Tuning a nanobody against a VbhA family antitoxin

The target was a VbhA family antitoxin protein from Paenibacillus, possibly just one domain of it. The binding site was mostly helical, with a short loop, and offered a hydrophobic surface bordered by polar and acidic side chains.

Target sequence: MMGNHFEEMEKKRLEQNRKKQQDKETDAVRAVNNAKASLEIDGMKVSEETEAIMLKYAKGELTEQQVLELIKPKPGKTD

Starting nanobody sequence: DVQLQASGGGSVQAGGSLRLSCVASQNVSSFILVGWYRQVPGSQRERVALILFGITKYAGSVEGRFTISRDNAKNSIYLQMNNLKPEDSAVYYCRAIGLGSYWGQGTQVTVSS

Structure prediction before any mutation:
């Protein structure tokens, strides 16, 4: 039975996928920190809520459209 | 390494228009923040316009006259400058921020009265 060989190959695939996800998160944090620093030097405040949204966007968890909906002021309601 | 190539500057009379372009050379999968800055000799570089996600912000002195835009498919950032004034004369630099912070080499804009 080649079960141990297939198990070792699957473990290796999972570890490679895990490393790719960690690298993606590290890159996202770096990008958000760079952007936040630039905005703060320009005198713009970045709230914790805005920073979290930036991070989700940089990780690919939100689209640009979804970010815009989260940070827009609430429009006038049609009740 | 990312290289930014700025172009489109030139000489124009007051009231005229120019469009600046900035092309990223490679390896730009995402910019979180992009912008245009300008500098007059002897002064600090000032922010003219930026895009954060899809939100644009402008310096008060250019609001209503300048429009920043981004074309992610072409890795390009643009600045449309209308109703130009002599005080807009400067070297204009594009900036892109993602995994690193990058600047273009600049393009000269000269507005004659």
């Amino acid at each position: 039975m080649m079960g141990n060989h297939f198990e070792e190959m699957e473990k290796k695939r999972l570890e490679q996928n895990r490393k790719k996800q960690q690298d993606k998160e590290t890159d996202a944090v770096r990008a958000v920190n760079n952007a936040k620093a630039s905005l703060e030097i320009d005198g713009m405040k970045v709230s914790e809520e805005t920073e979290a949204i930036m991070l989700k966007y940089a990780k690919g968890e939100l689209t640009e459209q979804q970010v815009l909906e989260l940070i827009k002021p609430k429009p006038g309601k049609t009740d | 390494d990312v290289q930014l190539q700025a172009s489109g500057g030139g000489s124009v009379q007051a009231g005229g228009s120019l469009r600046l372009s900035c092309v990223a050379s490679q390896n730009v999968s995402s910019f979180i923040l992009v912008g245009w800055y300008r500098q007059v000799p002897g002064s600090q570089r000032e922010r003219v316009a930026l895009i954060l996600f899809g939100i644009t912000k402008y310096a008060g002195s250019v609001e209503g006259r300048f429009t920043i835009s981004r074309d992610n498919a072409k890795n390009s950032i643009y600045l449309q400058m209308n109703n130009l004034k002599p005080e807009d004369s400067a070297v204009y630099y594009c900036r892109a921020i993602g995994l690193g912070s990058y600047w273009g080499q600049g393009t000269q804009v000269t507005v004659s009265s």

Residues are numbered sequentially along each chain, without an antibody numbering scheme. Every structure and outcome here was computed, and none was measured.

In the starting model, the nanobody's CDR1 lay against target A31, V32, A35 and L39. CDR2 covered target M44, M54, Y57, V67 and I71, while CDR3 reached D27, N34, A35 and S38. Framework residues Y37 and R47 engaged target D42. This design was the first lead, and each step mutated the lead of the moment.

Step 1 made two CDR3 mutations, I97Q and L99E, and scored below the current lead. I97 had rested against target N34 and A35, while L99 touched target D27 and hydrogen-bonded to N34 through its backbone. The variant could not be placed confidently on the target. Glutamate may have been repelled by D27, and glutamine offered less hydrophobic surface than isoleucine.

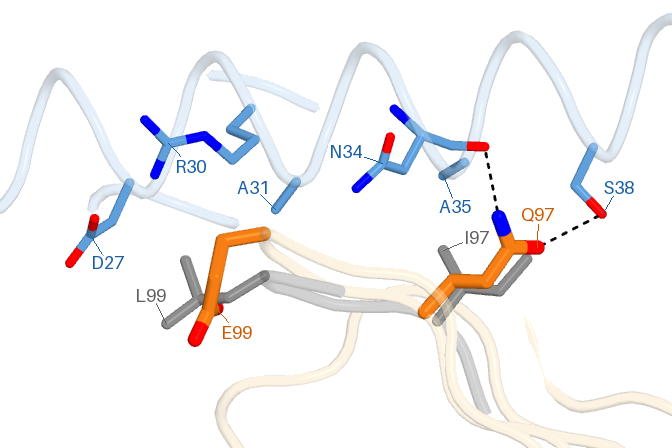
I97Q and L99E near target D27, N34 and A35, with old side chains in gray, new ones in orange and target residues in blue. Dashes in these pictures mark polar contacts in a single prediction; some don't hold up in repeat predictions, and the text doesn't count them.

Step 2, F53Y with G54Y in CDR2, came out behind in the prediction. F53 had sat against target M54, Y57 and V67, and the backbone of G54 had hydrogen-bonded to target E64. No reliable binding mode emerged. Adjacent tyrosines may have been hard to accommodate.

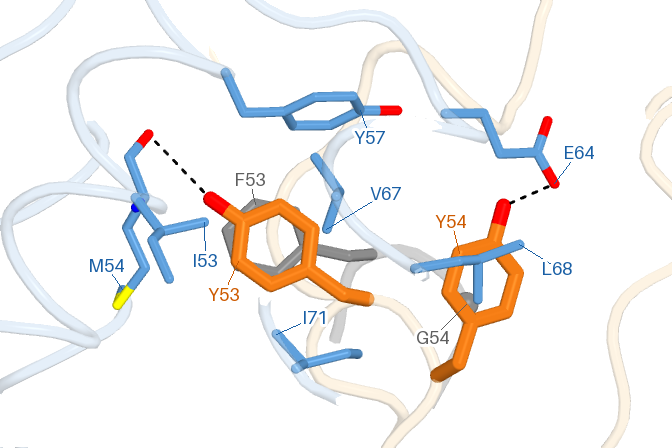
F53Y and G54Y with target M54, Y57, E64 and V67.

In step 3, the predicted effect of F53D and I97P was negative. The complex became uncertain. Aspartate put a charge where the ring had met hydrophobic target residues, and proline constrained the CDR3 backbone beside target N34, so either could have been responsible.

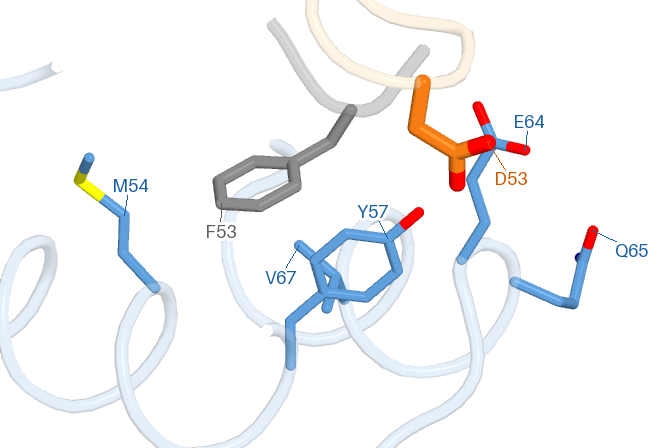
F53D laid onto the earlier design's pose, near target M54, Y57 and V67.

Step 4 paired G98T with L99Y and was expected to reduce affinity. Both original residues had made backbone hydrogen bonds to target N34. Replacing a flexible glycine and enlarging its neighbor might have disturbed that arrangement, though the model was too uncertain to show it.

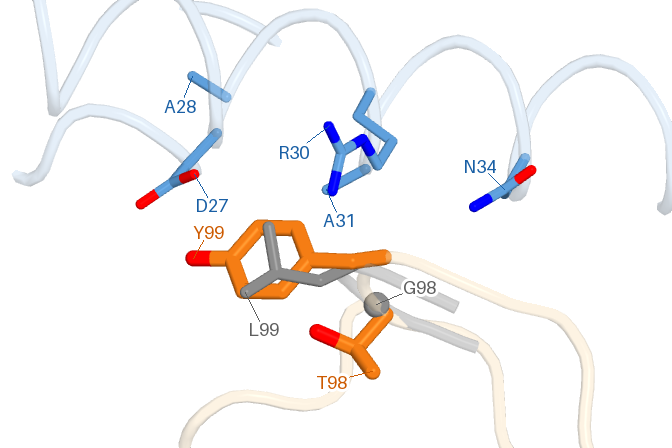
G98T and L99Y beside target D27, R30 and N34.

F53H and G98E, in step 5, scored below the lead, with no dependable placement. Histidine was a more polar partner for target M54 and V67 than phenylalanine, and glutamate added bulk and charge where glycine had bonded to target N34.

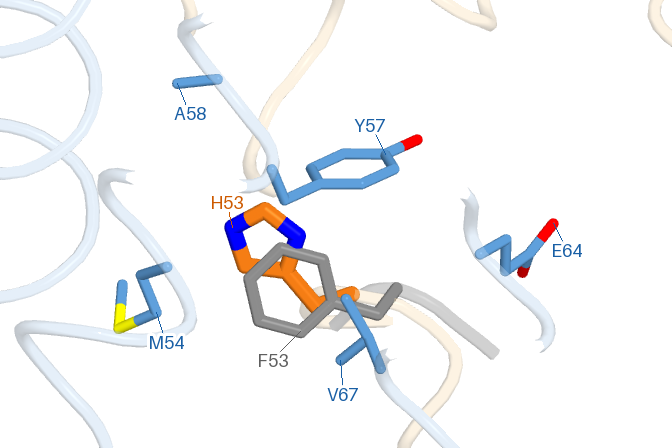
F53H laid onto the earlier design's pose, near target M54, Y57 and V67.

Step 6 combined I55V and G98R, and the pair came out behind. Valine shortened the CDR2 side chain that had reached target I71, while arginine replaced the glycine next to target N34. The resulting model was unreliable, leaving the cause open.

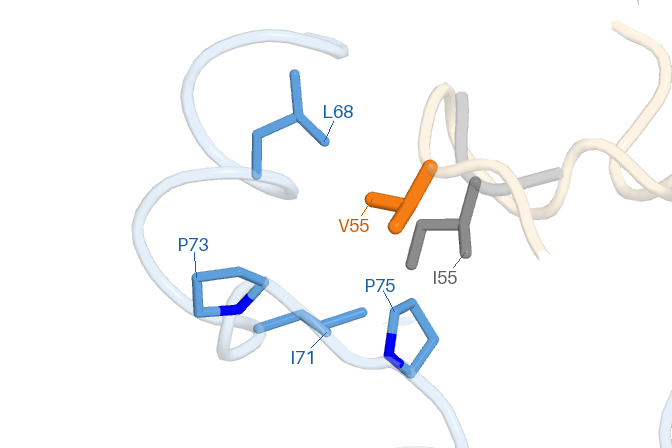
I55V with target L68 and I71.

For step 7, F53H with G98R, the predicted effect was negative. Again no convincing complex formed. Both charges had now fared poorly at nanobody position 98, suggesting a need for glycine's size or flexibility, although a second mutation was always present.

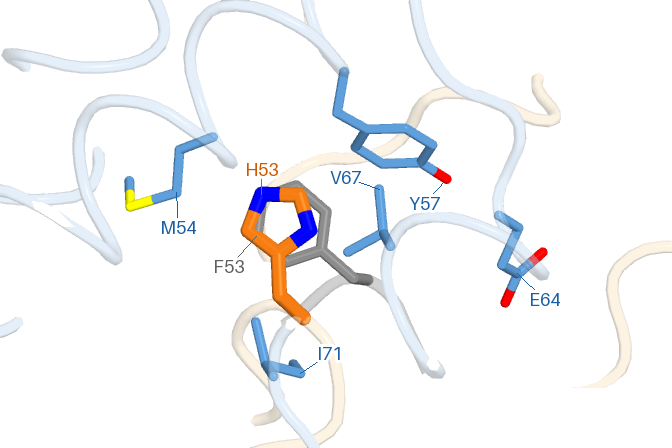
F53H among target M54, Y57, V67 and I71.

Step 8 introduced I32D in CDR1 and G100A in CDR3, which were expected to reduce affinity. I32 had nestled against target A31, V32 and A35, whereas G100 only grazed target N34. The variant's position was unresolved, plausibly because that nonpolar patch offered aspartate no partner.

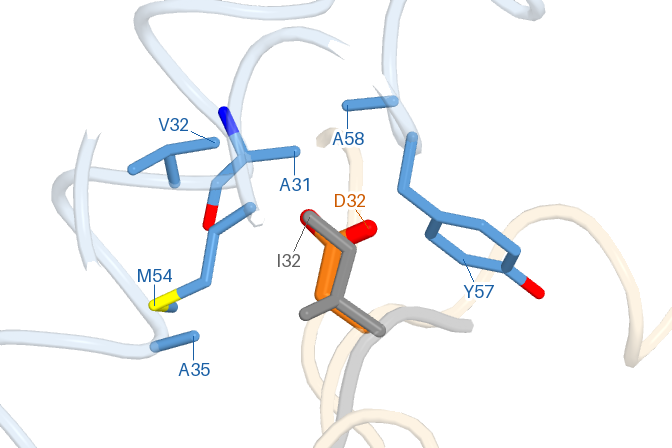
I32D laid onto the earlier design's pose, near target A31, V32 and A35.

Step 9, L33F with G98D, scored below the current lead. L33 in CDR1 had contacted target A35 and L39, where a rigid ring might not fit, and the glycine that bonded to target N34 was gone too. No trustworthy pose remained to separate these possibilities.

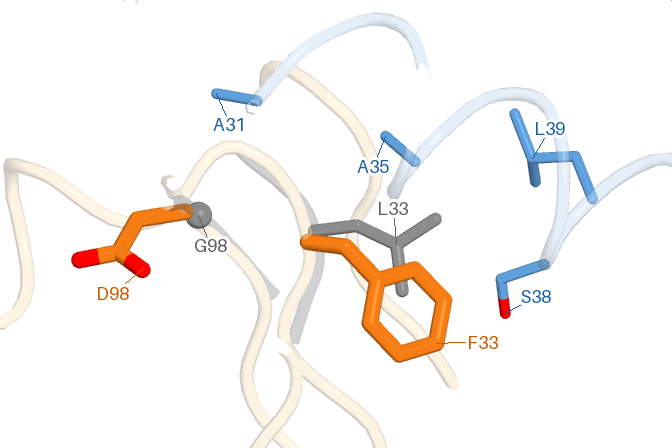
L33F and G98D laid onto the earlier design's pose, near target A35, S38 and L39.

I32P and L99H came out behind in step 10. Proline may have reshaped CDR1 where it met target A31, V32 and A35, while histidine replaced the leucine beside target D27. The prediction did not settle on a confident complex.

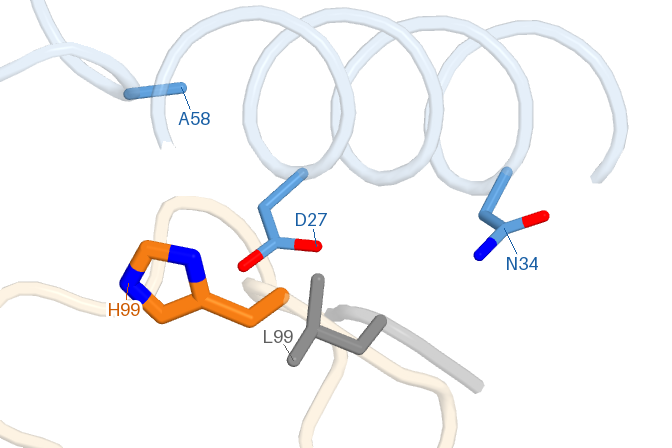
L99H with target D27 and N34.

Step 11 tried F53W and I97L and scored about level with the lead, which was kept. W53 retained target M54, Y57 and V67 and also reached I53, E64 and I71. L97 shifted from target N34 toward S38 while keeping A35, and nanobody L52 picked up target M54. The broader contact brought no net predicted gain.

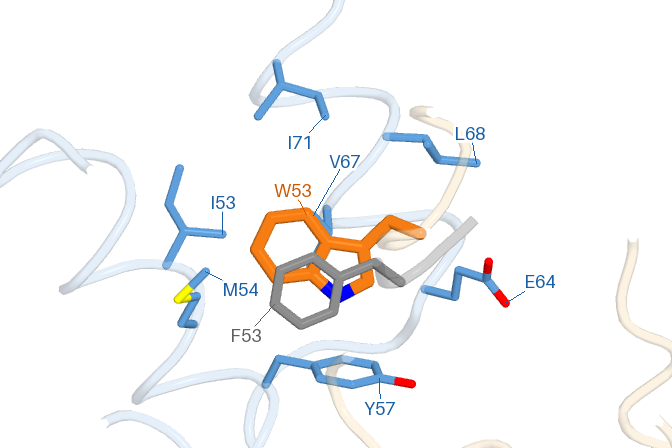
W53, from F53W, among target I53, M54, Y57, E64, V67 and I71.

In step 12, G54L and I97W had essentially no predicted effect, so neither was adopted. L54 traded the backbone bond to target E64 for hydrophobic contact with L68. W97 lay against target N34 and S38 instead of N34 and A35, and nanobody F53 gained target I71. Both positions could evidently take more bulk, with gains perhaps offsetting losses.

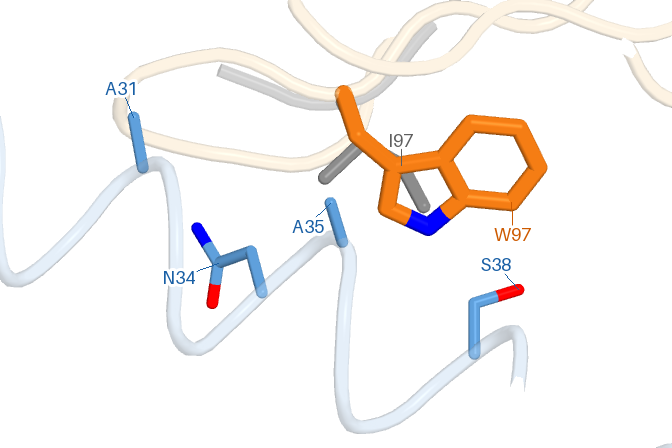
I97W beside target N34, A35 and S38.

F53Y and L99Q, in step 13, came out roughly even and left the lead unchanged. Y53 met the same target residues as phenylalanine. Q99 preserved the backbone bond to target N34 and added a hydrogen bond to D27, an acid well suited to a neutral donor. Since F53Y was tolerated here, G54Y became the likelier culprit in step 2.

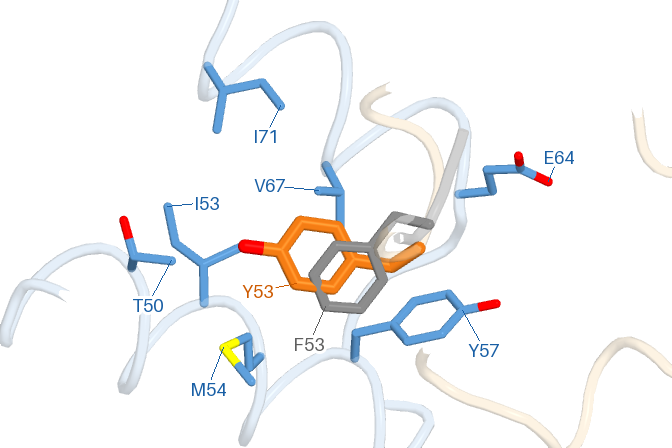
F53Y with target M54, Y57 and V67.

Step 14 made I32V and F53A and scored far above the current lead. Nanobody V32 kept target A31 and V32 but let go of A35, and A53 kept target M54 and Y57 but released V67. Nanobody I55 took up V67, and framework R70 gained a hydrogen bond to target Y57, while R47 lost its packing against target D42. The smaller side chains may have let the surfaces settle together differently, though neither mutation was tested alone. Both were carried forward in the new lead.

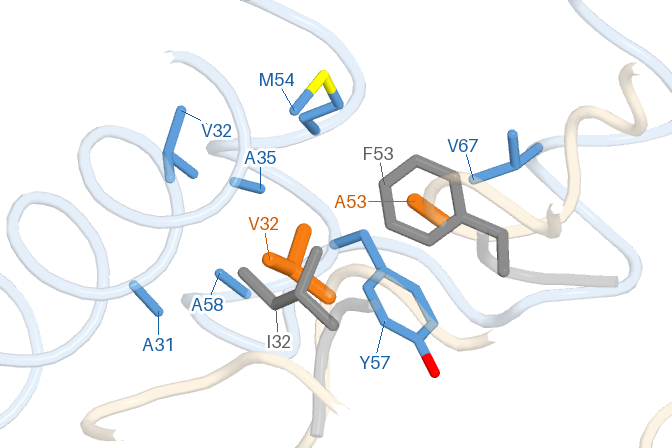
I32V and F53A with target A31, V32, A35, M54, Y57 and V67.

Step 15, A53M with G98L, came out far behind this new lead. Methionine put a long side chain where alanine had met target M54 and Y57, and leucine displaced the glycine beside target N34. As with every earlier replacement of that glycine, the complex could not be modelled confidently.

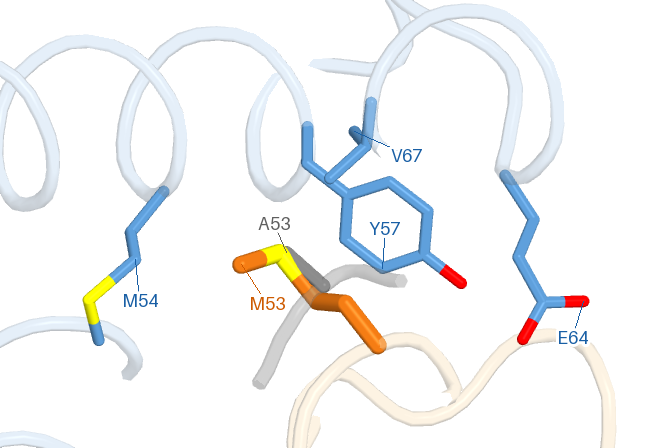
A53M near target M54, Y57 and V67.

In step 16, F31P in CDR1 and I97M were expected to reduce affinity. Proline, like phenylalanine, only brushed target Y57. M97 kept target N34 and A35 and added S38, but nanobody L99 lost its backbone bond to N34. That loss may have outweighed the extra contact.

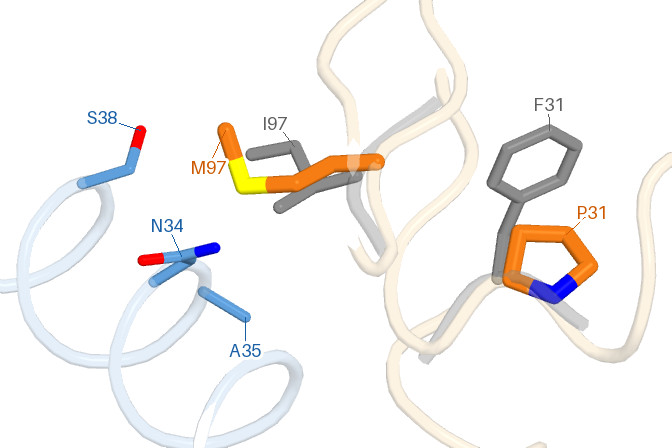
The I97M and F31P variant, with target N34, A35 and S38.

The predicted effect of step 17, F31Y with A53I, was negative. Y31 remained marginal to target Y57, while the new isoleucine spread across target I53, M54, Y57 and V67. Nanobody N72 gained a hydrogen bond to target E64, and the L99 backbone gained one to target R30. However, the nanobody's I55 lost target V67 and its R70 lost target Y57. These contacts had arrived in step 14, suggesting that bulk at nanobody position 53 competed with them.

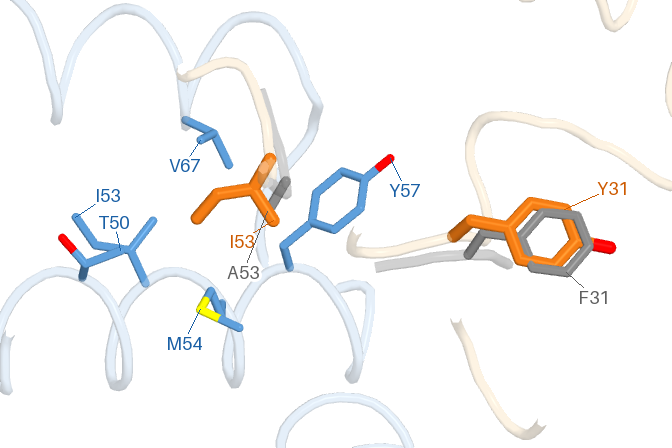
A53I and F31Y with target I53, M54, Y57 and V67.

G54D and I55V scored far below the lead in step 18. By now G54 only skimmed target E64 and L68, while I55 contacted target V67 and I71. The variant had no reliable pose. Aspartate may have been repelled by E64, and valine may have been too short for the hydrophobic patch.

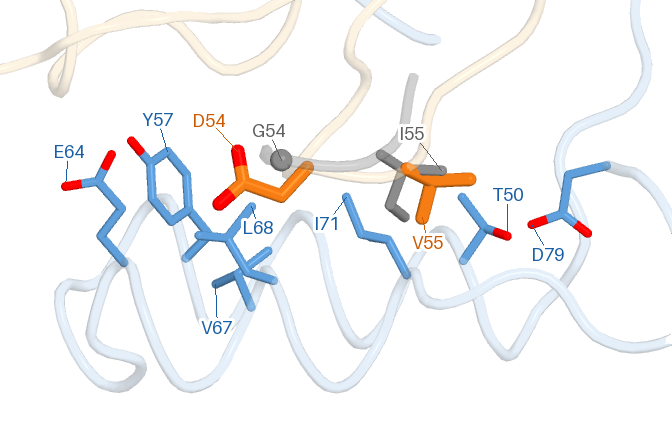
G54D and I55V near target E64, V67, L68 and I71.

Step 19 made L33V and L99V, which were expected to enhance affinity. V33 only lightly touched target A35, L39 and M54, where leucine had pressed against A35 and L39. V99 gave up contact with target R30 but kept D27 and the backbone bond to N34. In CDR2, L52 gained target M44 and I55 gained target I53. Trimming may again have let neighboring residues seat better, though the credit belonged to the pair, and both were kept.

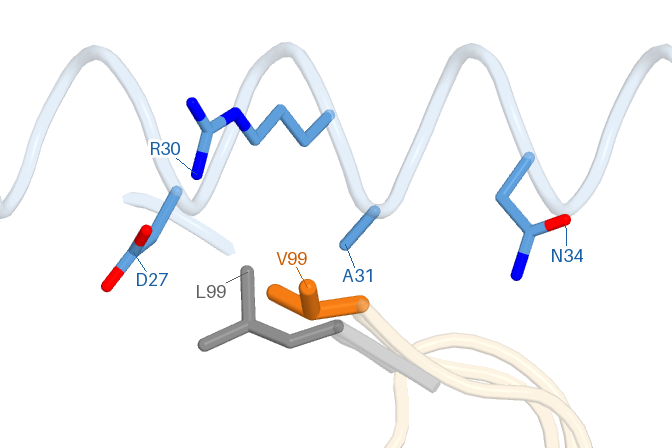
L99V with target D27, R30 and N34.

That design was the best overall, carrying I32V, L33V, F53A and L99V. It came out far ahead of the start in the prediction, with a moderately confident interface.

Final nanobody sequence: DVQLQASGGGSVQAGGSLRLSCVASQNVSSFVVVGWYRQVPGSQRERVALILAGITKYAGSVEGRFTISRDNAKNSIYLQMNNLKPEDSAVYYCRAIGVGSYWGQGTQVTVSS

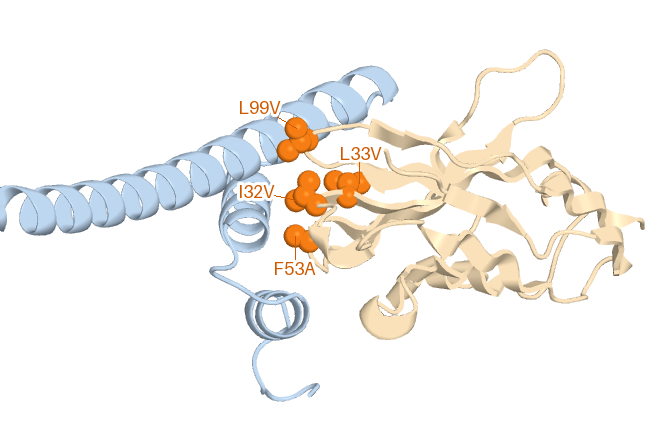
The final complex, with the target in pale blue, the nanobody in pale orange and the side chains that differ from the start as orange spheres.

The predictions favored compact nonpolar side chains at nanobody positions 32, 33, 53 and 99, with hydrophobic L50, L52 and I55 covering target L39, M44, I53, M54, V67 and I71. Isoleucine at nanobody position 97 suited target N34 and A35, and leucine or tryptophan there was tolerated. Polar anchors completed the final model: nanobody Y37, R47 and R95 engaged target D42, R70 engaged target Y57 and E64, and the backbones of G98 and V99 held target N34. The framework anchors and R95 were never mutated, so their importance was inferred from contacts alone.

The predictions argued for keeping nanobody G98 and I55, and against prolines in the contacting loops or acidic residues facing the target's hydrophobic patches, D27 or E64. Because mutations always came in pairs, these remained tendencies. Larger side chains sometimes added contacts, but the predicted gains came with smaller ones.